# Nanobody substitutions against an NfeD-like domain

The target is an NfeD-like C-terminal, partner-binding domain. Its site combines a surface of strands with loops near both ends of the chain.

Target sequence: MHSDLSPSGRTGVLLVGTRGQRGPGEVLIRIRGGLETFLAWSDTELPKGTTVLVVDTRGRRTVDVVAWDASEPTS

Starting nanobody sequence: EVQLQESGGGLVQAGGSLRLSCAASGRTSRNLIMGWFRQAPGKEREFVAEINWAIGSAYYADSVKGRFTISRDNAKNTVYLQMNSLKPEDTAVYYCAAMRIGSFEFAYWGQGTQVTVSS

This is the structural model for those sequences.
């Protein structure tokens, strides 16, 4: 087991949409060889099913996320 | 469809180093997690390391942390596994794999490259 178990830098999919500052959603993240659910906050509302990137943690299995841009750059 | 081809395996003495390469081709994108797995005879395939293609974040199995480094060269569509301080226990077929971000399973696999570490 490595000492850094932070979800920061991992991607996941929202199981419950976020509501911006009004409330968190829930994100499913592949971590430590398994799937784990975290509470997820984002600046804007993101619907259920959105792929997200974890950009920070708030502790107690709570993370900050942004929408993951799946668009493929040409370079 | 993503195609993966490993190279760089071989025979090396304990304490030595090898660098494995995995060339990716076909419908590639920045929307991939690239990984390395290994399987020794009589054992289940085990996770070794993975890297997010776009942002470079990397994660390792405890058994290789500090000795192995995964890296990427986006210009060459290639992922590397630098293996240092090799032990006989590292002997295995090493597989490159890819998973699309948004899924939770590695769906694309190479054929594997043999690494043999002699004592």
């Amino acid at each position: 087991m490595h000492s850094d178990l932070s979800p920061s830098g991992r991607t996941g999919v929202l199981l419950v949409g976020t509501r911006g500052q009004r409330g968190p959603g829930e994100v499913l993240i592949r971590i430590r060889g398994g799937l784990e659910t975290f509470l997820a906050w984002s600046d804007t509302e993101l619907p259920k099913g959105t792929t997200v990137l974890v950009v920070d943690t708030r502790g107690r299995r709570t993370v900050d996320v942004v929408a993951w841009d799946a668009s493929e750059p040409t370079s | 469809e993503v195609q993966l081809q490993e190279s760089g395996g071989g025979l090396v003495q304990a304490g030595g180093s090898l660098r494995l390469s995995c060339a990716a081709s076909g419908r590639t994108s920045r929307n991939l997690i690239m990984g390395w797995f290994r399987q020794a005879p009589g054992k289940e395939r085990e996770f070794v390391a993975e890297i997010n293609w776009a942002i470079g974040s990397a994660y390792y199995a405890d058994s290789v942390k500090g000795r192995f480094t995964i890296s990427r060269d986006n210009a060459k569509n290639t992922v590397y596994l630098q293996m240092n301080s090799l032990k006989p226990e590292d002997t295995a077929v090493y597989y490159c794999a890819a998973m699309r971000i948004g899924s939770f399973e590695f769906a694309y696999w190479g054929q594997g490259t043999q690494v043999t570490v002699s004592s």

Every structure and binding effect described here is a computational prediction, not a measurement. Numbering runs sequentially along each chain rather than following an antibody scheme. Substitutions are always in the binder, and each variant is built on and compared with the incumbent, the best design so far.

## R30D, N31L and N52I

Would you expect these substitutions to loosen the binder's hold? Yes, the predicted hold is far looser. In CDR1, binder N31 hydrogen-bonds to target W68 and rests against A70, while binder R30 and N52 only graze the target. The variant has no reliable pose. Leucine's side chain cannot make that hydrogen bond, which may contribute.

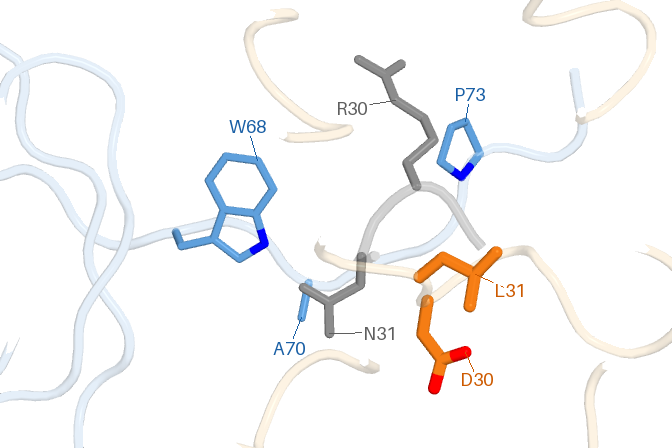
R30D and N31L are laid onto the earlier pose near target W68, A70 and P73, with old side chains gray, new ones orange and target residues blue. Only one of the repeated predictions is pictured each time, with dashes for its possible hydrogen bonds; the text counts only contacts that most of the models share.

## I33P and F106W

Should we expect this pair to leave binding intact, or change it? The prediction changes greatly for the worse. Binder F106 in CDR3 lies against target R30, which binder I33 in CDR1 just brushes. No dependable pose emerges. Proline may distort the backbone, or tryptophan may be too bulky.

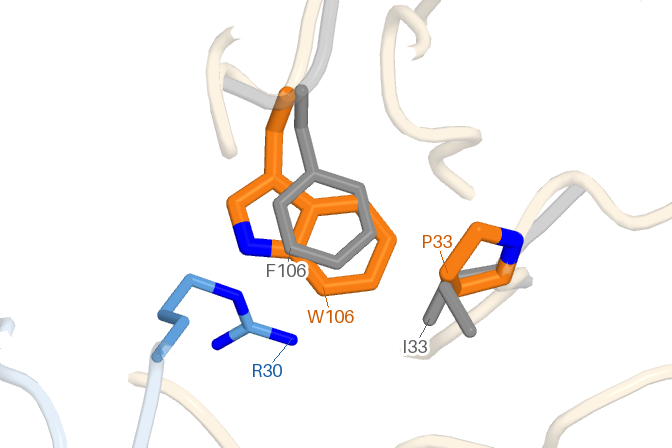
F106W and I33P are overlaid on the earlier pose beside target R30.

## Y59F, S103R and F104Y

In which direction do these substitutions push binding? Sharply upward, by prediction, and this variant becomes the incumbent. In CDR3, binder Y104 keeps phenylalanine's packing against target V13, L28 and L35 and adds hydrogen bonds to the backbone of V13 and L28. Tyrosine plausibly suits a greasy patch bordered by exposed backbone.

In CDR2, binder F59 gives up a hydrogen bond to the target S8 backbone, keeps R10 and gains D4 and G9. Binder position 103 makes no lasting contact either way, and binder N31 slips off target A70. No single substitution can claim the gain.

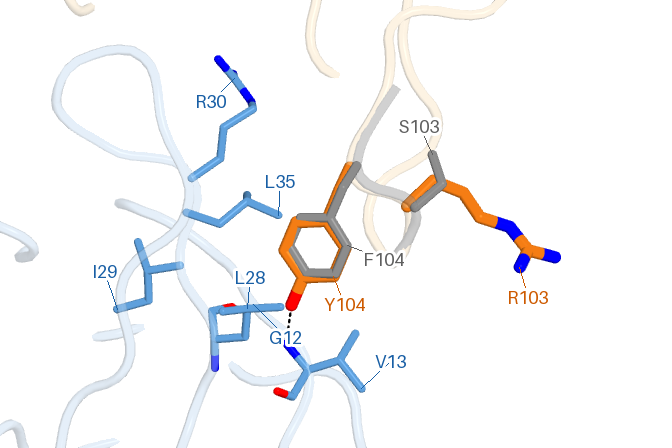
F104Y and S103R are shown with target V13, L28, R30 and L35.

## A54M

Is A54M a stronger binder, a weaker binder, or no change? Essentially no change is predicted, so the incumbent stays. Alanine and methionine at this CDR2 position both lean on target W68, and the longer chain finds no new partner.

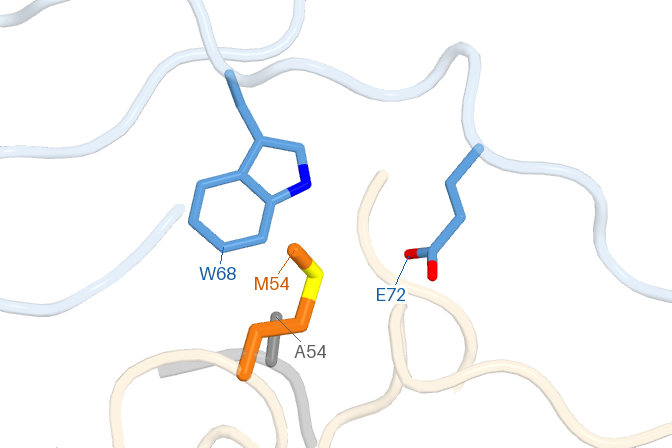
A54M is shown with target W68 and E72.

## I101V

What is the binding consequence of I101V? Predicted binding is enhanced, and the variant takes over as incumbent. Both residues at this CDR3 position pack against target T11 and W68, so the contacts do not explain the gain. Valine, one carbon smaller, may fit more comfortably.

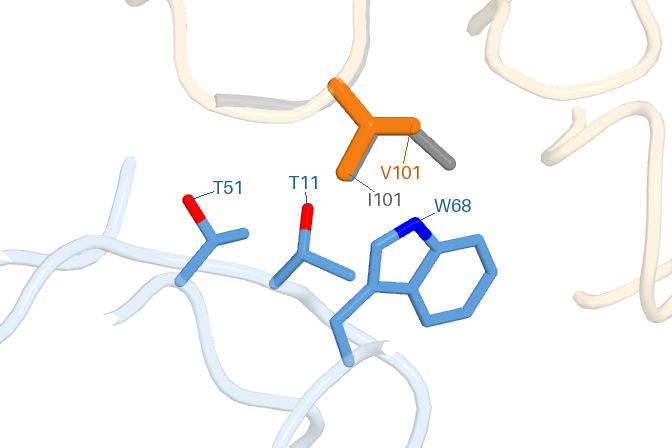
I101V is shown with target T11, T51 and W68.

## N31F and G102V

Does this pair leave affinity intact? No, predicted affinity drops steeply, and the complex cannot be placed with confidence. Phenylalanine removes the binder N31 side chain that hydrogen-bonds to target W68. Valine adds branching in CDR3 where binder G102 skims target V13 and T51. Either could be responsible.

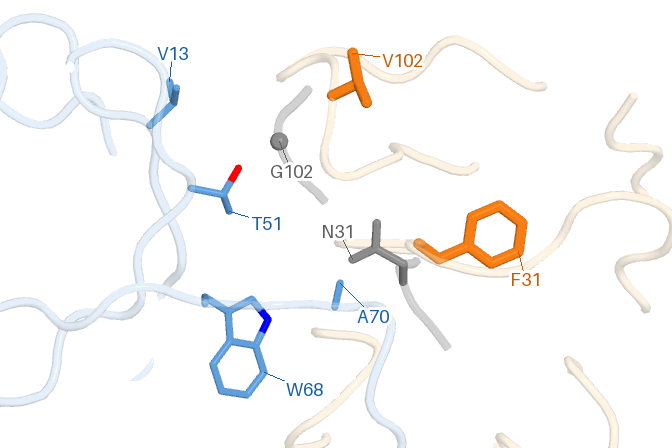
N31F and G102V are shown with target V13, T51, W68 and A70.

## A54M and S57V

Would you expect these CDR2 substitutions to loosen the hold? No, the modelled hold tightens, giving a new incumbent. Binder M54 now reaches target A70 as well as W68. Binder V57 keeps serine's packing on target G9 and adds H2, while binder F59 picks up target S3.

Since A54M alone makes little difference, the gain probably comes from S57V or from the pairing. Valine offers a broader nonpolar surface to the target's N-terminal loop.

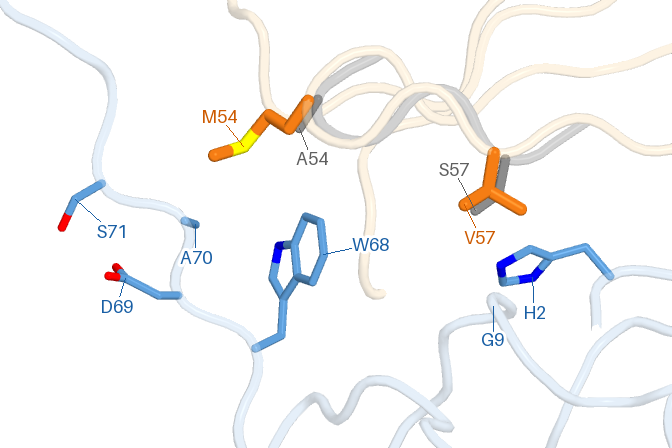
A54M and S57V are shown with target H2, G9, W68 and A70.

## I55V

Should we expect I55V to preserve binding, or change it? The prediction changes for the worse. Binder I55 in CDR2 spans target L53 and W68, whereas valine touches only W68, and binder F59 also loses target S3. Isoleucine's extra carbon seems necessary to reach across this hydrophobic patch.

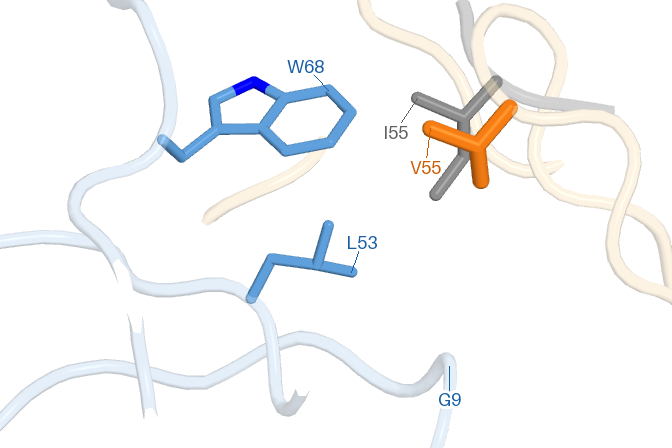
I55V is shown with target G9, L53 and W68.

## G102S

Which way does G102S push binding? Far downward, in the prediction. Serine, like glycine, only skims target V13 and T51, and the binder V101 backbone even gains a hydrogen bond to target T11. The contacts therefore do not account for the loss. CDR3 may need a backbone shape that glycine adopts most easily.

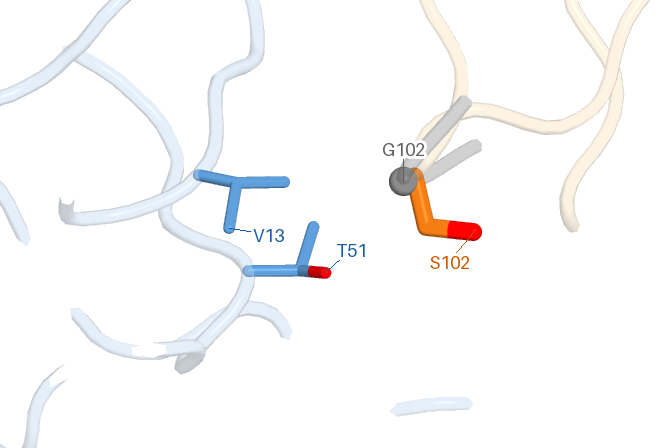
G102S is shown with target V13 and T51.

## I55M and V101I

Does this pair sort as stronger, weaker or unchanged? It is a weaker binder by prediction. Binder M55 retains target L53 and W68, and binder I101 retains target T11 and W68, but binder V57 loses target G9. V101I undoes an earlier gain, so methionine is not necessarily at fault.

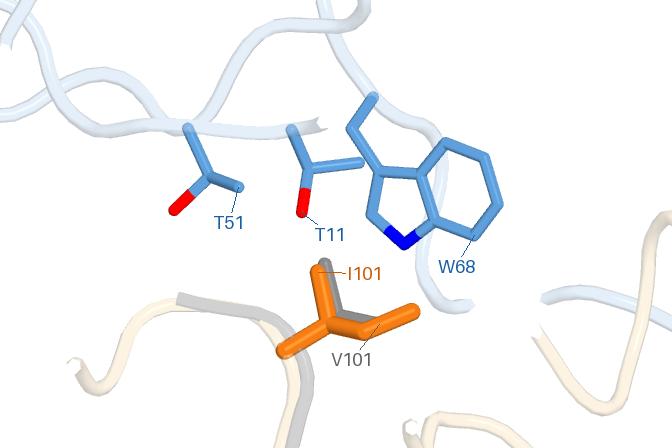
V101I is shown with target T11, T51 and W68.

## R30H, N31W and E50F

What do these substitutions mean for binding? Predicted binding is greatly reduced, with no trustworthy pose. Binder E50 in CDR2 forms a salt bridge with target R30, which phenylalanine cannot do. Tryptophan also replaces binder N31 beside target W68, while the binder's own R30 has no stable contact to lose. The salt bridge is a likely factor, though not an isolated one.

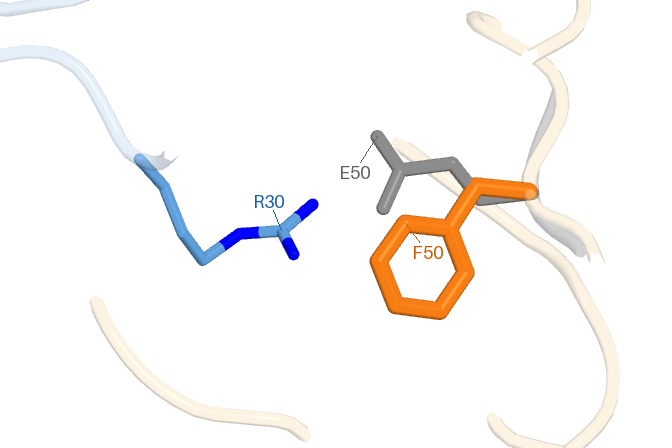
E50F is overlaid on the earlier pose beside target R30.

## V57R, F59R and F106N

Does affinity survive these substitutions? No, computed affinity falls heavily and the pose becomes uncertain. Binder V57 and F59 cover the target's N-terminal stretch, and arginines there would bring positive charge near target R10. Asparagine removes the binder F106 ring from target R30. Repulsion and lost packing are both plausible causes.

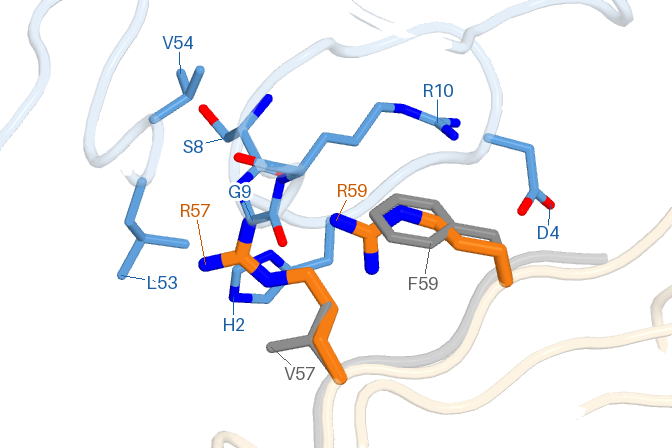
F59R and V57R are laid onto the earlier pose near target H2, D4, G9 and R10.

## F59G and G102S

Would you expect this pair to loosen the hold? Yes, the predicted hold is much looser, and no convincing pose remains. Glycine strips away the binder F59 ring that covers target H2, S3, D4, G9 and R10. G102S is already very costly alone, so the ring's share is unknown.

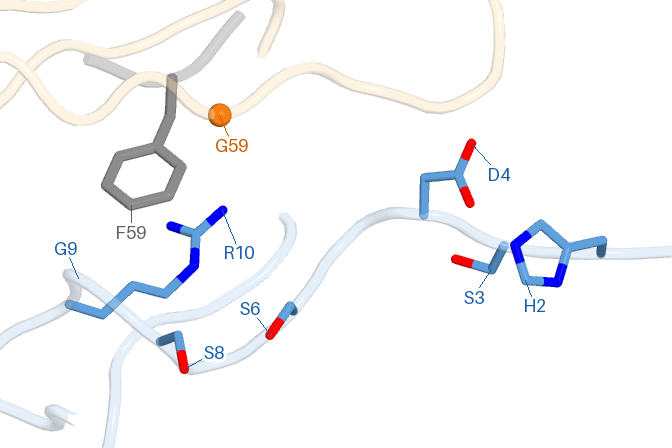
F59G is shown with target H2, S3, D4, G9 and R10.

## E50K, A58G and V101N

Should we expect binding to stay intact here, or change? It changes much for the worse in the prediction, with no settled pose. Binder K50 would face target R30 with a like charge, and binder N101 would put a polar amide against target T11 and W68. Binder A58 only brushes target H2. The charge reversal is a natural suspect, but the effects cannot be separated.

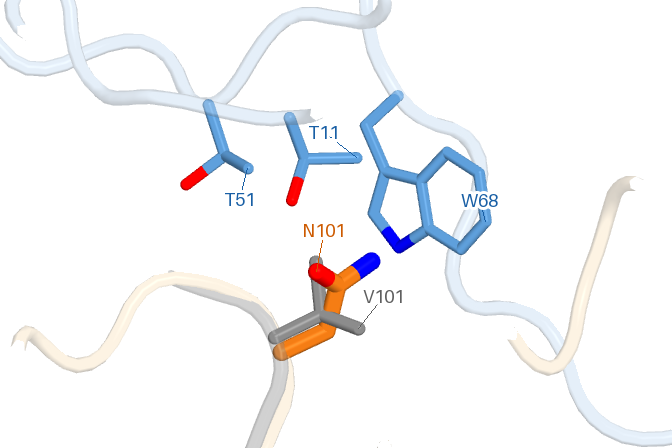
V101N is overlaid on the earlier pose with target T11, T51 and W68.

## S29K

In which direction does S29K move binding? Steeply downward, by prediction. Binder S29 in CDR1 makes only glancing contact with target E72. Lysine might seem a good partner for that acid, yet the variant has no reliable pose, and the contacts offer no explanation.

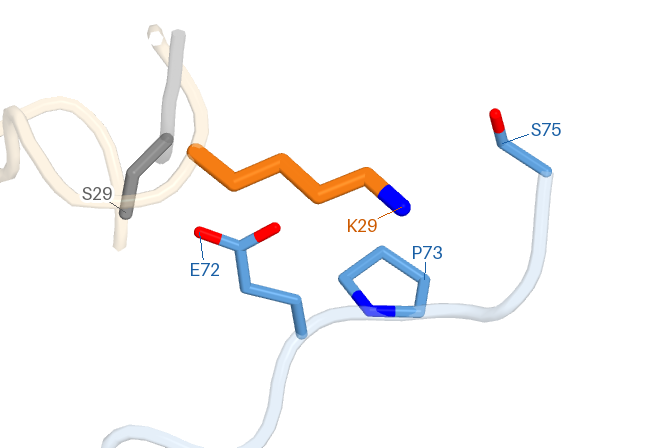
S29K is laid onto the earlier pose near target E72, P73 and S75.

## F59L and G102R

Is this pair stronger, weaker or no different? The predicted binder is far weaker, and its placement is uncertain. Leucine lacks the flat face that binder F59 presents to the target's N-terminal stretch. Arginine replaces binder G102, where even serine is costly, so it could explain the loss by itself.

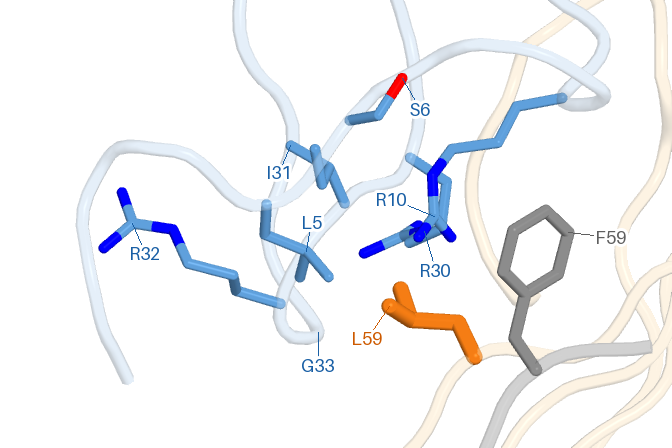
F59L is shown with target L5, S6, R10 and R30.

## S29A, I55V and Y104L

How do these substitutions affect binding? Modelled binding is greatly reduced. Binder L104 still packs against target L28 and L35, but loses V13 and tyrosine's hydrogen bonds to the target backbone. Binder V55 again misses target L53, and binder A29 drifts from target E72. Binder V57 and F59 lose target H2 and S3, respectively. I55V alone costs less, suggesting that Y104L, S29A or both deepen the loss.

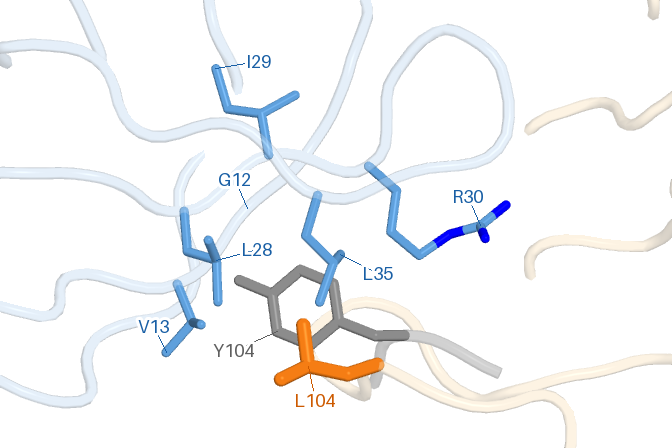
Y104L is shown with target V13, L28, R30 and L35.

## The final design

The best design overall carries A54M, S57V, Y59F, I101V, S103R and F104Y. It is predicted to bind far better than the start, with a confidently modelled interface.

Final sequence: EVQLQESGGGLVQAGGSLRLSCAASGRTSRNLIMGWFRQAPGKEREFVAEINWMIGVAFYADSVKGRFTISRDNAKNTVYLQMNSLKPEDTAVYYCAAMRVGRYEFAYWGQGTQVTVSS

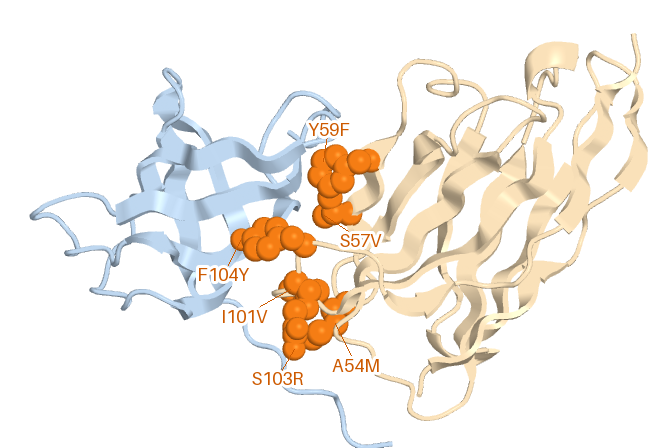
The final complex shows the target in pale blue, the binder in pale orange and side chains that differ from the start as orange spheres.

## What this target wants

On the strands, the predictions favor tyrosine at binder position 104, packing against target V13, L28 and L35 while hydrogen-bonding to the backbone. Target R30 is met by the acid of binder E50 and by packing from binder M99 and F106, though none is tested alone.

Around target W68, they favor well-sized nonpolar side chains: valine over isoleucine at binder 101, and isoleucine over valine at 55. Binder M54 adds packing, and N31 supplies a hydrogen bond. The target's N-terminal stretch is best covered by binder V57 and F59, with the framework's Y60 backbone and K65 side chain engaging target D4.

The predictions argue against replacing binder G102, shortening I55 or putting lysine at 29. More tentatively, since the evidence comes from combined substitutions, they disfavor positive charge facing target R10 or R30 and the loss of binder N31 or the interface's aromatic rings.